Q: Which surface does this 70-residue minibinder cover on its target, a HicB-like antitoxin domain-containing protein?

Target: MKLLNYRILLRKEPGGGYTVIVPSLPGCVTYGDTIEGAIKMAKEAIELYIESLKIHGEEIPTEEDTLEYTLTIQSHA

Starting binder: PSKKEQLLTRLRAIRAALPKTHSGVISLVIGKVESMSVEEVAGDPDLVARAERLMTGSEKFIARLRKRAQ

Backbone model:
Amino acid sequence: MKLLNYRILLRKEPGGGYTVIVPSLPGCVTYGDTIEGAIKMAKEAIELYIESLKIHGEEIPTEEDTLEYTLTIQSHA
Amino acid sequence: PSKKEQLLTRLRAIRAALPKTHSGVISLVIGKVESMSVEEVAGDPDLVARAERLMTGSEKFIARLRKRAQ
């Protein structure tokens, strides 16, 4: 009975819908037609991801010590 | 074909159609289902429903990718 928190990033797709990535779970990427649908799919995908890690005895990544920053850079020409 | 075989066939087709950056969760679910017996998969309708919803979402994304490429 442990609550886990994961940040998600949604990208609006040019043709419609949203792709969701989970920064702390590599390869955990989902899609939904609406923001709400994409969030629901991300939750289910995260749950399946974690269940699969547990079956293989792998450590479950957490965000306990994760900090979020935004960097501004100059692009080269 | 068994529910396990049905899931694996569909999951593998999705994995092949997705960009590698987008297929990691599908690969993990394939591994999970492969580790289960035919009876275990058939006896876990919650797992089956969740896998099917993930697959449906992935198939919609793949269809949109193919539509844009045309």

A: It covers one face of a target helix and the neighbouring strands and loops, mainly using its own second and fourth helices. All structures and binding effects described here are computed, not measured. Each variant changes the binder and is compared with the baseline, the best design so far.

Q: Does lysine in place of Arg50 reduce affinity for the target?

A: No, predicted affinity stays about the same, so the baseline stands. On helix 4, arginine lies against the target's Leu48 and pairs with Glu51. Lysine keeps Leu48, adds Glu44 and pairs with Glu47 instead, which may compensate, although the binder loses its backbone hydrogen bonds to target Gly27.

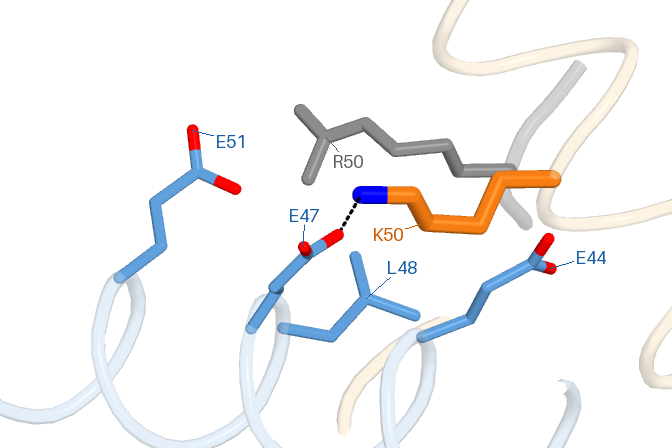
Lysine (orange) in place of Arg50 (gray), with target Glu44, Glu47, Leu48 and Glu51 (blue). In every panel, a dashed line is a polar contact in that particular model; the text goes by what most predictions agree on, which may be fewer bonds.

Q: What does asparagine in place of Arg50 do to the strength of the complex?

A: It weakens the modelled complex. No reliable pose emerges, but a short, neutral side chain probably cannot replace arginine's salt bridge and packing.

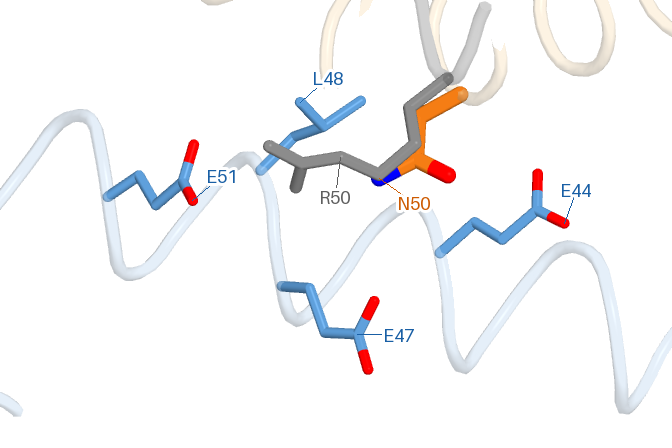
Asparagine in place of Arg50, with target Glu44, Glu47, Leu48 and Glu51.

Q: Is methionine in place of Leu54 favourable or unfavourable?

A: Neither; it is predicted to be neutral, and leucine stays. Both side chains reach from helix 4 to the target's Met41 and Leu48. Methionine adds Glu44 and Ala45, but helix 2 loses contacts with target Gly27 and Tyr49, perhaps cancelling the gain.

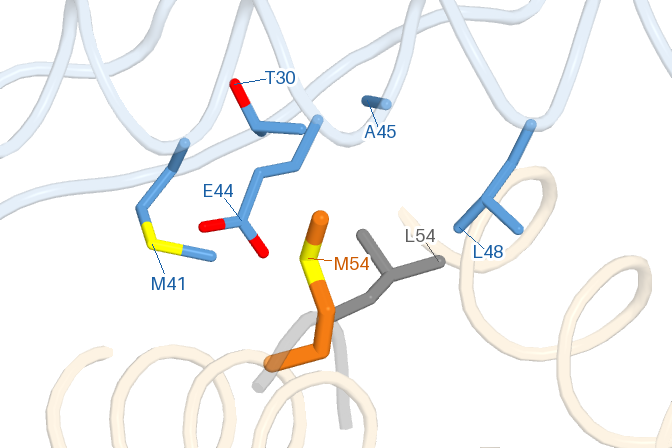
Methionine in place of Leu54, with target Met41, Glu44, Ala45 and Leu48.

Q: Is binding diminished with phenylalanine in place of Leu28?

A: Yes, predicted binding is diminished. This helix 2 leucine rests against the target's Tyr49 and Ser52. The ring may be too bulky there, though the variant cannot be placed with confidence.

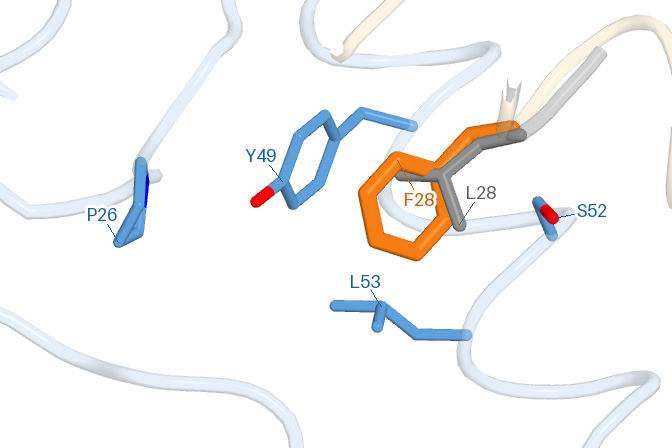
Phenylalanine in place of Leu28, with target Pro26, Tyr49, Ser52 and Leu53.

Q: Would I regret ordering asparagine in place of Arg53?

A: Probably; computed binding gets worse. From helix 4, arginine lies along the target's Met41 and Glu44, forming a salt bridge with the latter. The variant's pose is uncertain, but lost reach and charge are plausible causes.

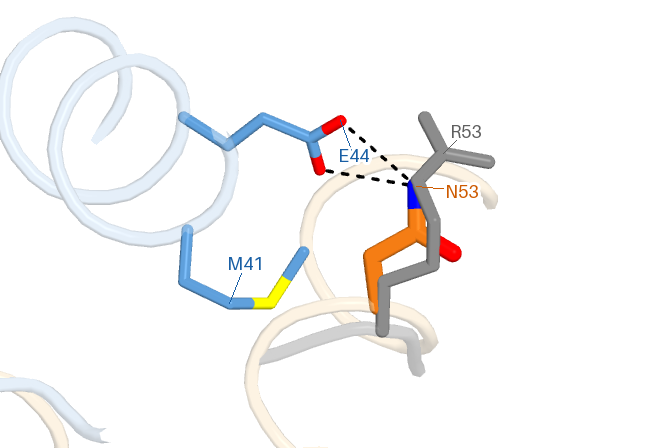
Asparagine in place of Arg53, with target Met41 and Glu44.

Q: Does serine in place of Thr21 reduce affinity?

A: No, expected affinity is much the same, and threonine stays. Either small residue in this binder loop only grazes the target's Gly27 and Val29.

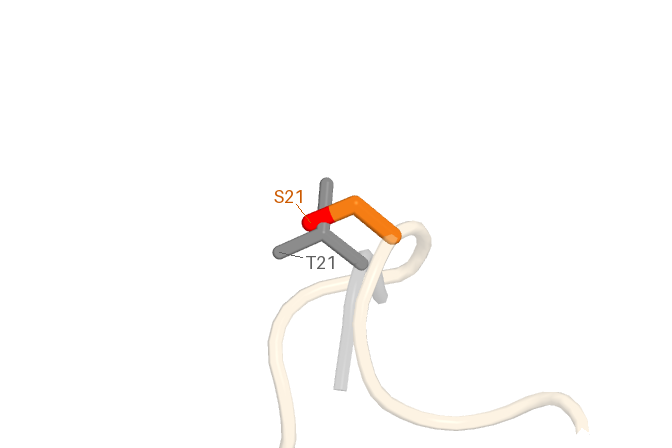
Serine in place of the binder's Thr21.

Q: What does isoleucine in place of His22 do to the complex?

A: It is predicted to weaken it. Histidine sits in the same loop, against the target's Val29. Isoleucine might seem a natural partner for valine, but there is no dependable pose to explain the loss.

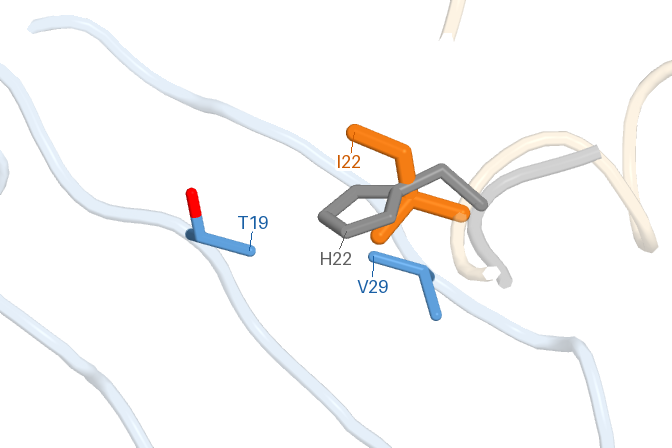
Isoleucine in place of His22, with target Thr19 and Val29.

Q: Is aspartate in place of Leu28 favourable or unfavourable?

A: Unfavourable, by prediction. Its contacts are unresolved, but burying a charge against the target's Tyr49, where leucine offers a hydrophobic surface, is probably costly.

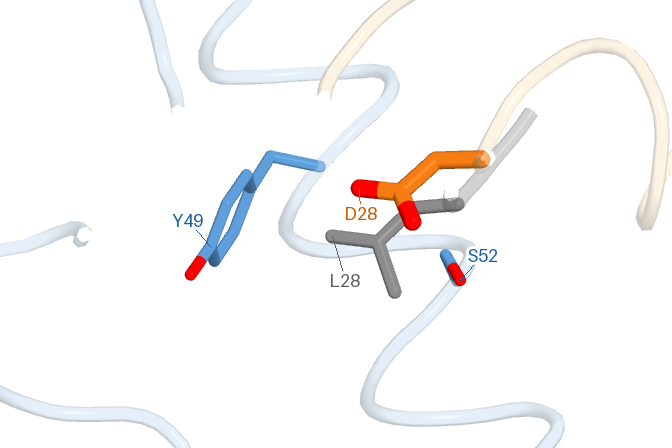
Aspartate in place of Leu28, with target Tyr49 and Ser52.

Q: Is binding diminished with arginine in place of Lys32?

A: No; predicted binding is greatly enhanced, and this becomes the baseline. On helix 2, lysine touches the target's Ile55. Arginine keeps that contact and adds a salt bridge to Glu51, likely the main gain, helped by its longer reach and broad charged tip. Elsewhere, binder Arg64 and Arg68 gain packing on target Gly16 and Pro14, while binder Leu28 loses a backbone hydrogen bond to target Ser52.

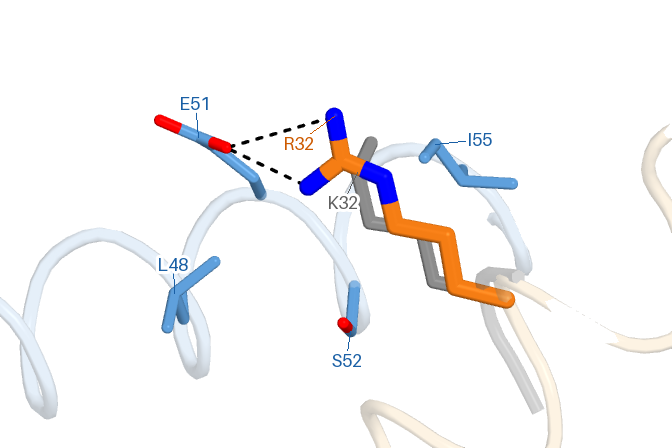
Arginine in place of Lys32, with target Leu48, Glu51, Ser52 and Ile55.

Q: Would I regret ordering leucine in place of Thr21?

A: Probably; modelled binding gets far worse. Like threonine, leucine only brushes the target's Gly27 and Val29, so contacts do not explain this. Since serine is tolerated, the loop may need a small polar residue to hold its shape.

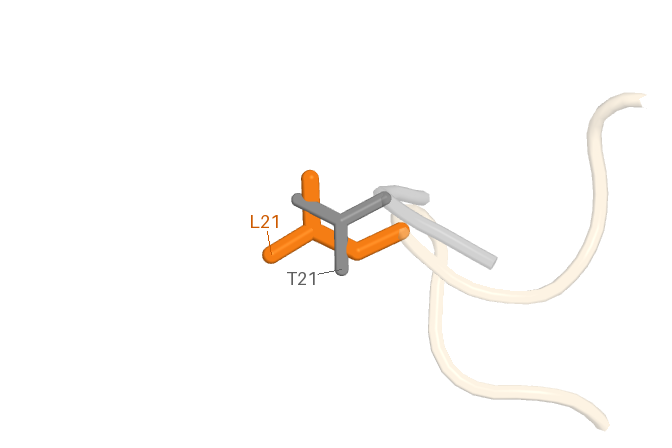
Leucine in place of the binder's Thr21.

Q: Does lysine in place of Ala51 reduce affinity?

A: Yes, predicted affinity falls sharply. This helix 4 alanine has no consistent target contact, and the variant has no trustworthy pose, so the cause is unclear. A long, charged side chain might disturb nearby packing.

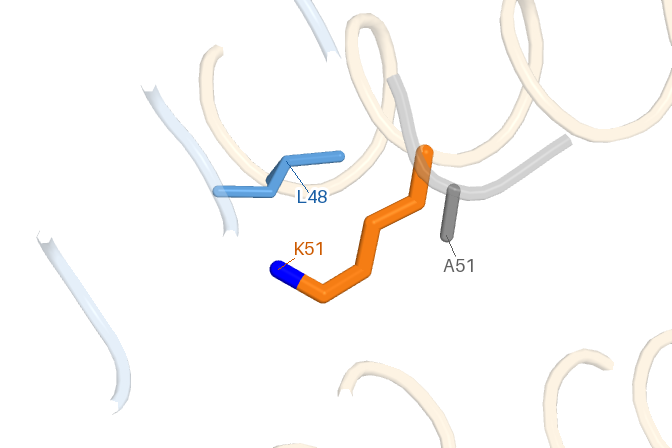
Lysine in place of Ala51, with target Leu48.

Q: What does alanine in place of Gly57 do to the complex?

A: It strengthens the modelled complex and joins Arg32 in the baseline. Glycine hardly reaches the target's Tyr31, whereas alanine's methyl group meets both Tyr31 and Met41. It plausibly fills a small gap and may also steady helix 4.

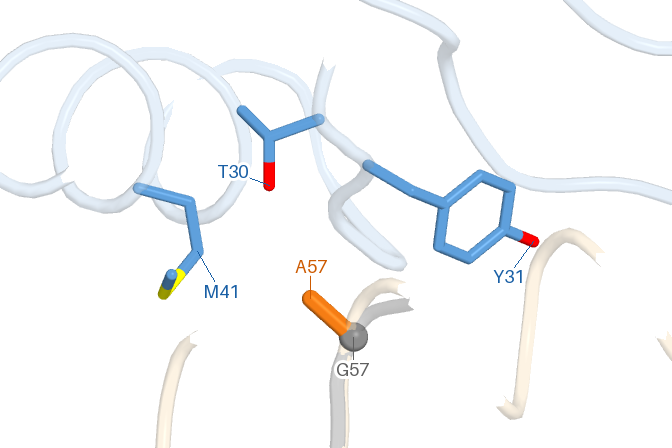
Alanine in place of Gly57, with target Thr30, Tyr31 and Met41.

Q: Is phenylalanine in place of Arg53 favourable or unfavourable?

A: Strongly unfavourable in the prediction. The ring keeps contact with the target's Met41 and Glu44 and adds Lys40, but cannot form the salt bridge, and binder Leu54 loses touch with Met41. Binder Arg50 now pairs with Glu44, apparently without making up the loss.

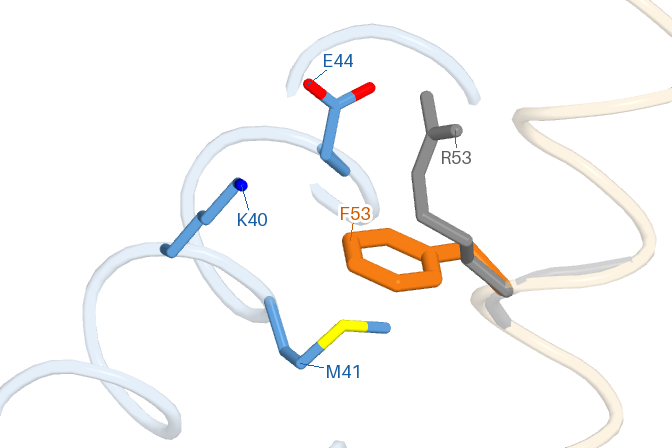
Phenylalanine in place of Arg53, with target Lys40, Met41 and Glu44.

Q: Is binding diminished with lysine in place of Arg53?

A: Yes, computed binding is diminished. Lysine still touches the target's Met41 and forms the salt bridge with Glu44, but no longer packs along that glutamate. Arginine's shape seems to matter as well as its charge.

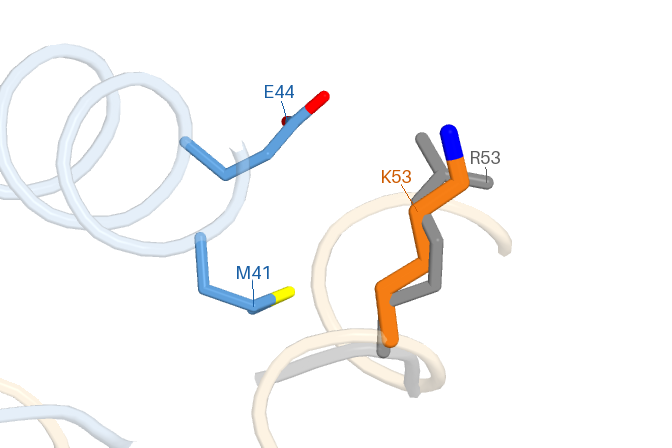
Lysine in place of Arg53, with target Met41 and Glu44.

Q: Would I regret ordering leucine in place of Arg32?

A: Probably; binding is expected to be much worse. Leucine keeps the target's Ile55 and adds Ser52, but gives up the Glu51 salt bridge, supporting the idea that this pairing is arginine's advantage.

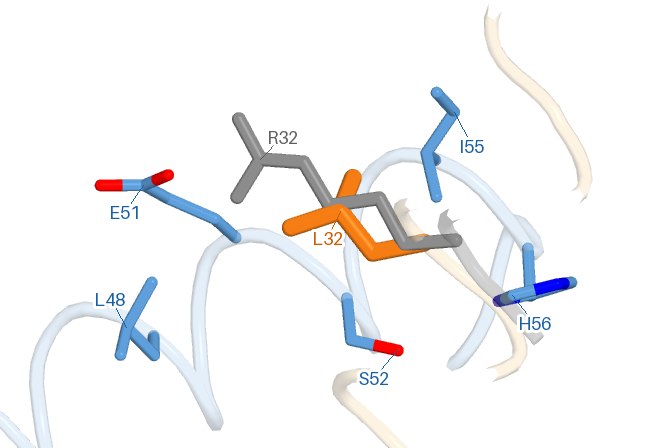
Leucine in place of Arg32, with target Glu51, Ser52 and Ile55.

Q: On the current baseline, does asparagine in place of Arg53 reduce affinity?

A: Yes, predicted affinity drops steeply. Asparagine touches the target's Met41 but offers Glu44 only a hydrogen bond, probably a poor substitute for arginine's salt bridge and packing. Binder Leu54 also loses contact with target Leu48.

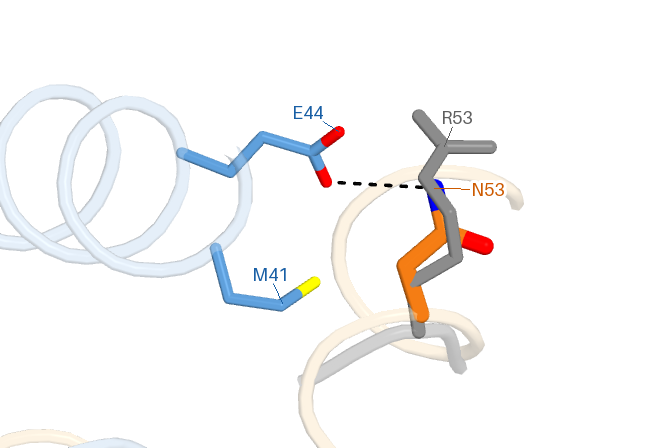
Asparagine in place of Arg53, with target Met41 and Glu44.

Q: What does leucine in place of Phe61 do to the complex?

A: It strengthens the predicted complex and is carried into the baseline. On helix 4, phenylalanine contacts the target's Tyr31, while leucine meets both Tyr31 and Thr19, suggesting that the smaller, branched side chain fits these strands better. Binder Arg64 shifts its packing from target Gly16 to Glu13, and the gain comes despite binder Arg68 nearing the like-charged target Arg11.

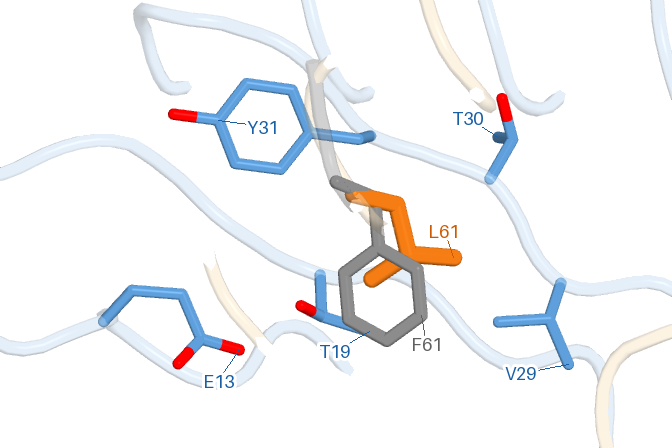
Leucine in place of Phe61, with target Glu13, Thr19, Val29 and Tyr31.

Q: Is tyrosine in place of Arg50 favourable or unfavourable?

A: Very unfavourable for computed binding. Tyrosine rests on the target's Glu44, giving up the Leu48 packing and Glu51 salt bridge. Helix 2 also loses contacts with target Gly27, Tyr49 and Ile55 while gaining others with Ala45 and Leu48. Taken with lysine and asparagine, this suggests that position 50 needs a long, positive side chain.

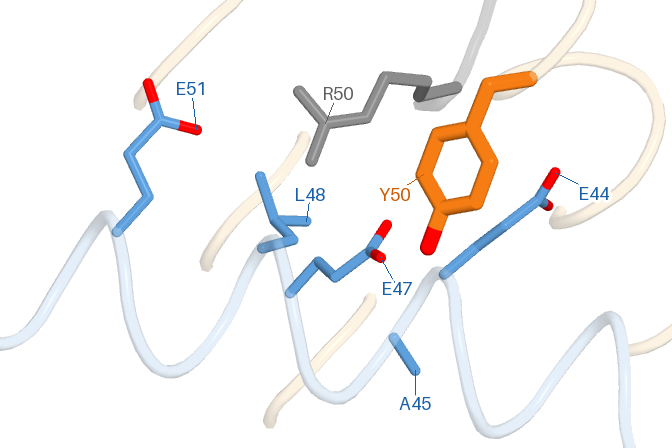
Tyrosine in place of Arg50, with target Glu44, Glu47, Leu48 and Glu51.

Q: Which design comes out best overall?

A: The one with arginine in place of Lys32, alanine in place of Gly57 and leucine in place of Phe61. It is predicted to bind far better than the start, with a confidently modelled interface.

Final binder: PSKKEQLLTRLRAIRAALPKTHSGVISLVIGRVESMSVEEVAGDPDLVARAERLMTASEKLIARLRKRAQ

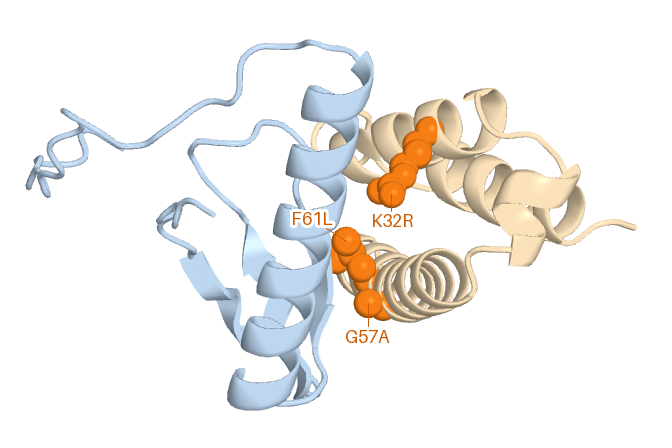
The final complex, with the target pale blue, the binder pale orange, and binder Arg32, Ala57 and Leu61 as orange spheres.

Q: So what does this target want from a binder?

A: The predictions favour long, positive side chains facing the glutamates of the target's helix: arginine at binder position 32 for Glu51, arginine at 53 for Glu44, and arginine or lysine at 50. Beside these, they favour aliphatic packing, with leucine at 28 against target Tyr49 and leucine or methionine at 54 against Met41 and Leu48. Around target Tyr31, fit seems to count more than bulk, with alanine preferred at 57 and leucine at 61.

The best model also keeps binder His22 on target Val29, backbone hydrogen bonds from positions 24 and 25 to target Gly27, and salt bridges from binder Lys60 and Arg68 to target Asp33 and Glu13, though of these only position 22 is varied. The predictions argue against neutral replacements at 32, 50 or 53, phenylalanine or aspartate at 28, and isoleucine at 22. They also favour keeping positions 21 and 51 small, even though these make little contact with the target.